Mutating a minibinder against a bacterial SprT family zinc-dependent metalloprotease

Target sequence: MKLVNVPISLQQAIMNTLQQKLQQANLYLNRDFPEPTINYRQRGTTAGSAYIKNWEIRLNPVLLIENQQTFIDEVVPHELAHLLVYRYFGKVPPHGKQWRWMMEKVLNVPGHEHTL

Starting binder, the initial baseline: MKFTKKQIKEIKKEQKELGIDPKNPNSSESIGFKYFIELIEKGKIDKELVENIKEGLELLKEDEKNENVYASPDNKELKKVYKLVLKLLKKNK

All structures were modelled, and the effects on binding were predicted from them rather than measured.

1. Swapping in F36E, E48S, E55R and L59Y was predicted to leave a far weaker binder. In the baseline, binder F36 rested on target T45 and binder L59 on target M1 and Q42, while binder E55 formed a salt bridge with target R43. The variant could not be placed reliably on the target. Charge repulsion between R55 and target R43 was one plausible cause.

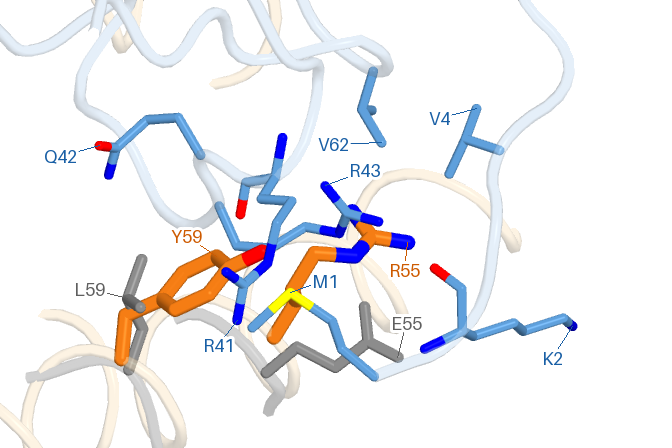
L59Y and E55R overlaid on the earlier pose near target M1, Q42 and R43, with old side chains gray, new ones orange and target residues blue. In every panel, a dashed line is a polar contact in that particular model; the text follows the consensus of the predictions, so the two can differ.

2. D63Q improved predicted binding and became the baseline. On helix 3, binder D63 had formed a salt bridge with target R58, whereas Q63 hydrogen-bonded to target Q42 and Y51. The longer, neutral amide can both donate and accept hydrogen bonds, which apparently suited this site better than the charge pair.

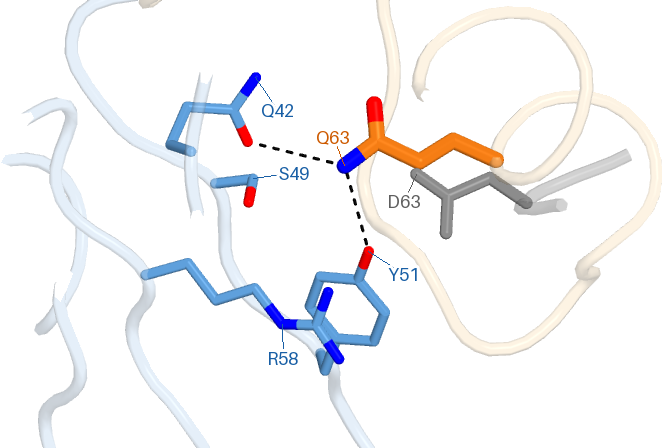
D63Q beside target Q42, Y51 and R58.

3. With L59Q made, binding was expected to be poorer. The glutamine still lay against target Q42 and added hydrogen bonds to it and to the backbone of target R41 and R43, but binder I53 lost its contact with target G44. The new bonds may not have repaid the cost of removing a polar side chain from water.

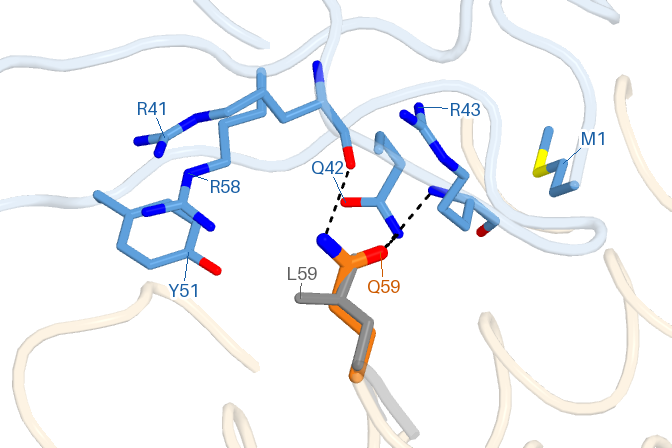
L59Q beside target R41, Q42 and R43.

4. When introduced together, Y35H, K44A and E55R impaired modelled binding. Binder position 35 exchanged contacts with target N67, T70 and F71 for target L63. K44A removed a salt bridge to target E66, and R55 touched target R43 without the former charge pairing. Lost electrostatic attraction probably contributed, although no mutation was isolated.

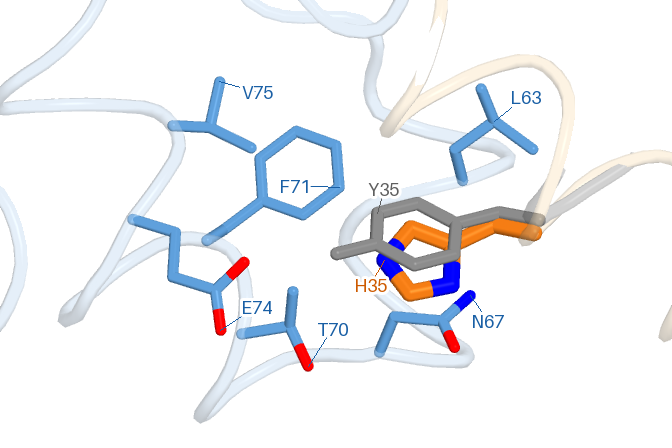
Y35H among target L63, N67, T70 and F71.

5. The P22A, E29R, I31V and K34L variant, built from the baseline, was predicted to be the weaker binder. The pose shifted, and binder position 31 moved from target A47 and H78 to N67 and T70. Binder F33 lost its hold on target T45, and binder S28 its hydrogen bond to target G48. Contacts gained elsewhere on helix 2 seemed not to compensate.

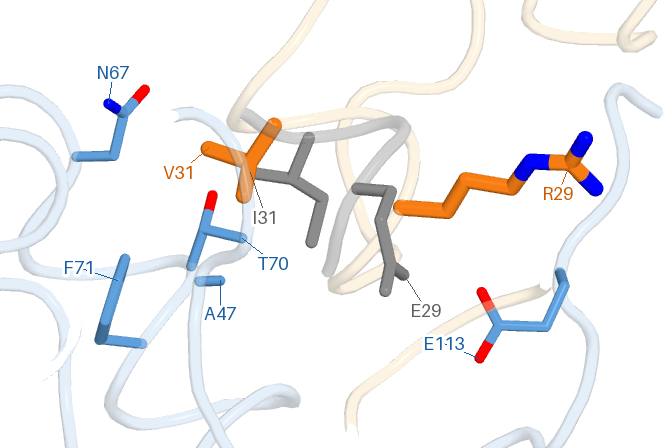
I31V and E29R near target A47, N67, T70 and E113, with the old binder overlaid on the new pose.

6. Swapping in N24D left a weaker binder in the prediction. This loop position only grazed the target, at H95 before and H112 afterward, so its own contacts explained little. The effect may have been indirect, since binder S28 and F33 lost hydrogen bonds to the backbone of target G48 and T45, respectively.

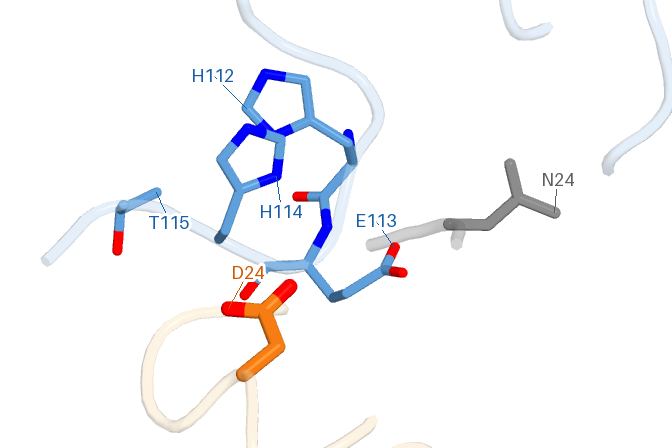
N24D near target H112, E113 and H114, with the old binder overlaid on the new pose.

7. E29R, Y35L and Y70I improved computed binding and were carried forward. Binder L35 remained against target N67 and F71. Binder I70 kept the backbone hydrogen bond to target A50 and the packing against target I52, H82 and P94, suggesting that aliphatic side chains sufficed at both sites. Binder R29 hardly reached the target, while the backbone of binder N26 gained a hydrogen bond to target H78. No single mutation could be credited.

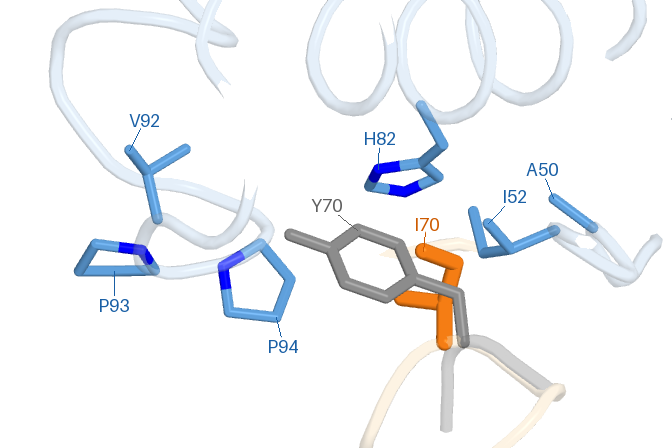
Y70I among target A50, I52, H82 and P94.

8. With N52M, E55V and A71R made, binding was expected to be far poorer. Binder N52 had nestled against target R43, G44 and V62 and hydrogen-bonded to the G44 backbone, while binder A71 had no lasting contact. Modelling gave no trustworthy arrangement for the variant. Removing both the N52 amide and the E55 carboxylate plausibly deprived helix 3 of its polar anchors.

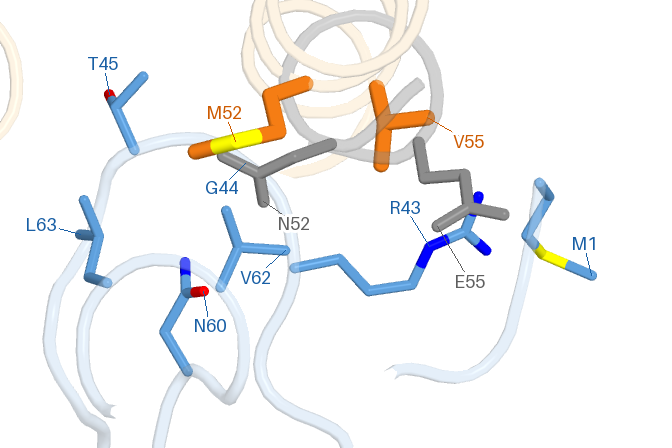
N52M and E55V near target M1, R43, G44 and V62.

9. When introduced into the baseline, R29H, K34H and E55D impaired predicted binding. Neither histidine engaged the target steadily. Binder D55 still touched target R43 but lost the salt bridge, along with the contacts to target M1 and K2, suggesting that glutamate's reach mattered as well as its charge. Binder S28 also lost its backbone pairing with target A47.

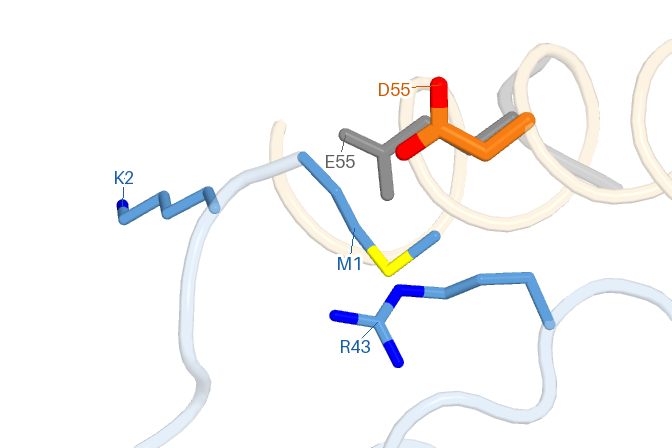
E55D beside target M1, K2 and R43.

10. The N24A, F36L, E55D and L59F variant was computed to be a far weaker binder than the baseline. Binder positions 24, 36 and 59 kept their packing partners, and this time D55 retained the salt bridge to target R43. It again missed target M1 and K2, and binder I53 came away from target G44. These modest changes did not fully explain so large a drop.

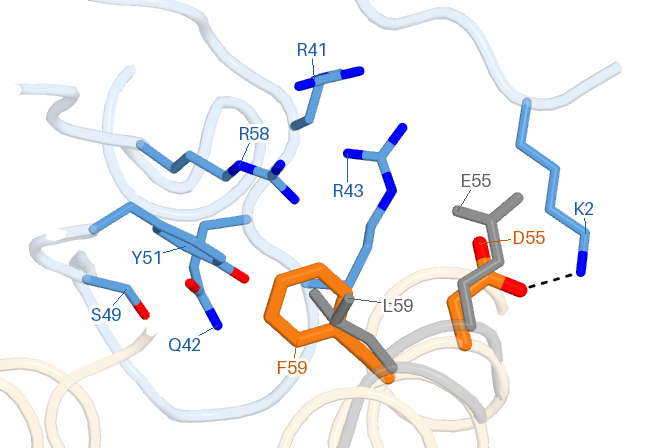
L59F and E55D near target K2, Q42 and R43.

11. Swapping in L78N was predicted to leave an about equally good binder, and the baseline was kept. On helix 4, binder L78 had only brushed target T45, and the asparagine found no steady partner. The position seemed peripheral to binding. Binder P25 and N26 lost packing against target H112 and W99, respectively, without evident cost.

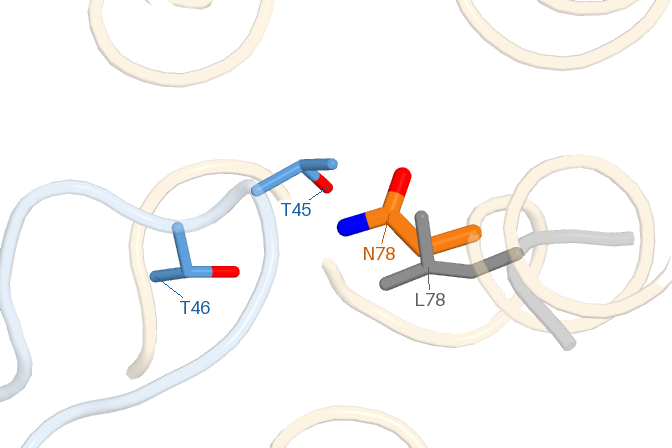
L78N near target T45 and T46.

12. P22K, N26Y, N66Q and N68Q improved modelled binding and gave the new baseline. Binder Y26 kept the contacts with target H78, W99 and H112, reached target R100 and hydrogen-bonded to the backbone of target E113. Binder K22 and Q66 made no steady contact. Q68 gave up the asparagine's hydrogen bonds, but neighbouring V69 gained a backbone pairing with target I52. The broad aromatic surface of Y26 was a plausible contributor, though it was not tested alone.

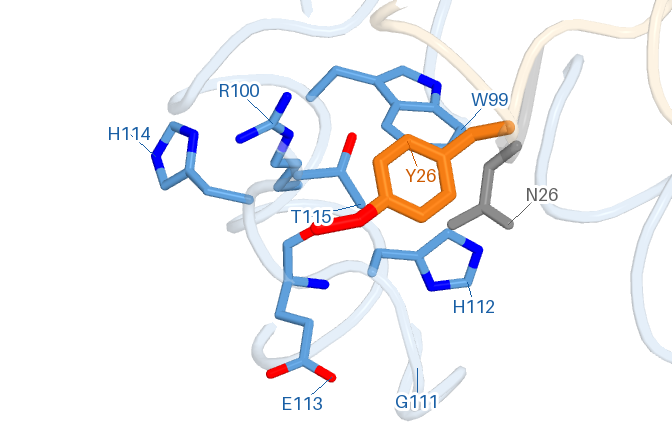
N26Y among target W99, R100, H112 and E113.

13. With Q63M, Q68N and I70Y made, binding was expected to be poorer. The two reversions restored hydrogen bonds from the binder loop to target I52, K53, N54, A50 and V92. However, binder M63 could not keep the hydrogen bond to target Y51, binder V69 lost its backbone pairing with target I52, and binder Y26 left target R100. Added contacts in one loop evidently did not guarantee a better interface.

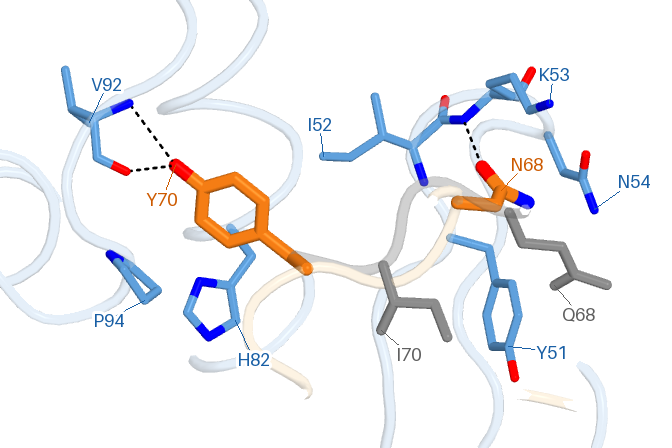
I70Y and Q68N near target Y51, I52, K53, H82 and P94.

14. When introduced together, Y26W, I53M, V69L and Y82K greatly impaired predicted binding. Binder W26 and M53 largely preserved the earlier contacts, while L69 moved from target I52 to Y51. Binder Y82 had lain across target G44 and T45 and hydrogen-bonded to both the backbone and side chain of T45. The lysine kept only the G44 contact. A flexible, charged chain was probably a poor substitute for that ring and hydroxyl, though its share of the loss was unresolved.

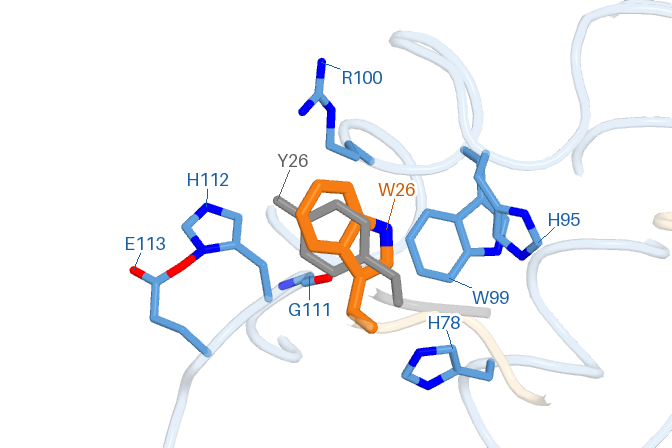
Y26W among target H78, W99, R100, G111 and H112.

15. The D74T variant, built from the baseline, was predicted to be the weaker binder by far. Binder D74 had touched and hydrogen-bonded to target T46, whereas the threonine made no lasting contact. Nearby V69 and I70 lost their backbone bond to target I52 and packing against target Y51, respectively. The aspartate may therefore have helped hold this whole binder loop in place.

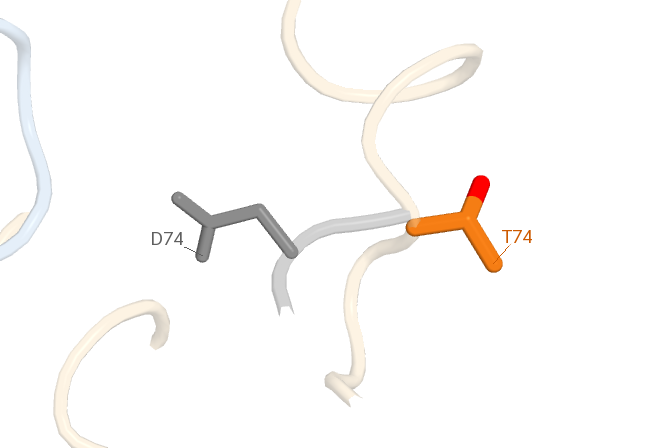
D74T with the old binder overlaid on the new pose and no target residue near enough to draw.

16. Swapping in S28V left a far weaker binder in the prediction. Binder S28 had fitted against target G48 and hydrogen-bonded to target E79 and to the backbone of target A47 and G48. Valine lost these bonds and simply leaned on target H78 and E79. The site appeared to need a small hydroxyl-bearing residue, for which a branched, nonpolar one was no substitute.

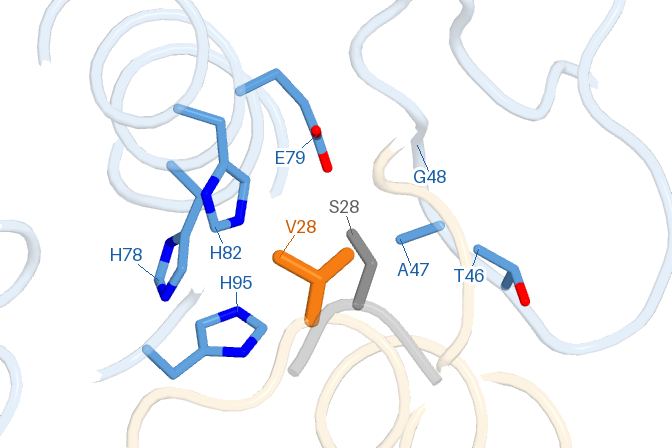
S28V among target A47, G48, H78 and E79.

17. F33S, E55L, V69L and A71I weakened computed binding. Binder L69 and I71 extended their packing to target Y86 and P94, respectively. Binder S33, however, kept only the backbone bond to target T45, and binder L55 lost the salt bridge to target R43 and the contacts with target M1 and K2. Binder D74 also lost its hydrogen bond to target T46. These losses presumably outweighed the added hydrophobic contact.

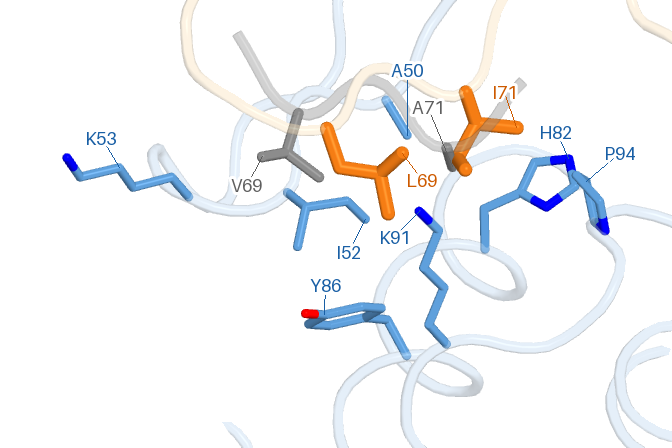
A71I and V69L near target I52, H82, Y86 and P94.

18. With P25Y, L49F and Q63V made, binding was expected to be poorer. Binder Y25 only skimmed target H95, and binder F49 found no steady partner. Binder V63 lost the hydrogen bond to target Y51, as methionine had. This was consistent with a preference for glutamine, although both replacements came with other mutations.

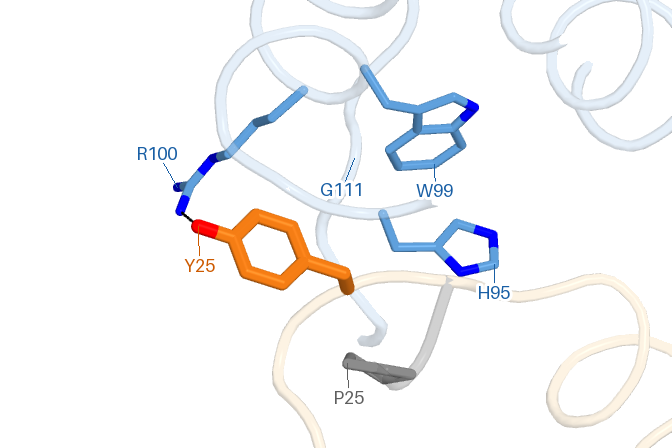
P25Y near target H95, W99 and R100, with the old binder overlaid on the new pose.

The best design was variant 12, which carried P22K, N26Y, E29R, Y35L, D63Q, N66Q, N68Q and Y70I. It was predicted to bind far better than the starting binder, and its interface was modelled with confidence.

Final sequence: MKFTKKQIKEIKKEQKELGIDKKNPYSSRSIGFKLFIELIEKGKIDKELVENIKEGLELLKEQEKQEQVIASPDNKELKKVYKLVLKLLKKNK

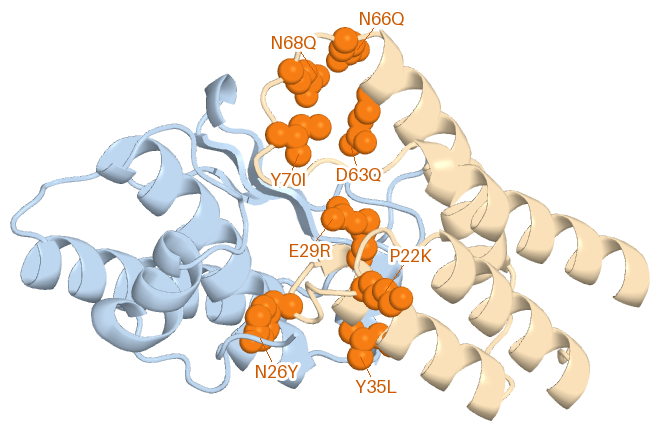
The whole final complex, with the target pale blue, the binder pale orange and side chains that differ from the start as orange spheres.

The predictions favored a binder that gripped the target stretch from Q42 to G48 with well-fitted polar groups. Single mutations gave the clearest evidence. They supported serine at binder position 28 against target A47, G48 and E79, aspartate at 74 against target T46, and leucine over glutamine at 59 against target Q42. They also supported glutamine at 63, within hydrogen-bonding reach of target Y51.

Combined mutations suggested, less directly, keeping binder E55 for target M1, K2 and R43, and binder N52, F33 and Y82 for target G44 and T45. Around that core, the favored design placed Y26 against target W99, R100 and H112, L35 against target N67, and the backbone of V69 and A71 alongside target I52 and A50.

The predictions disfavored valine at binder position 28, threonine at 74, aspartate at 24, and every variant that shortened E55 or removed or reversed its charge. Extra bulk or hydrogen bonds elsewhere generally did not make up for disturbing these anchors.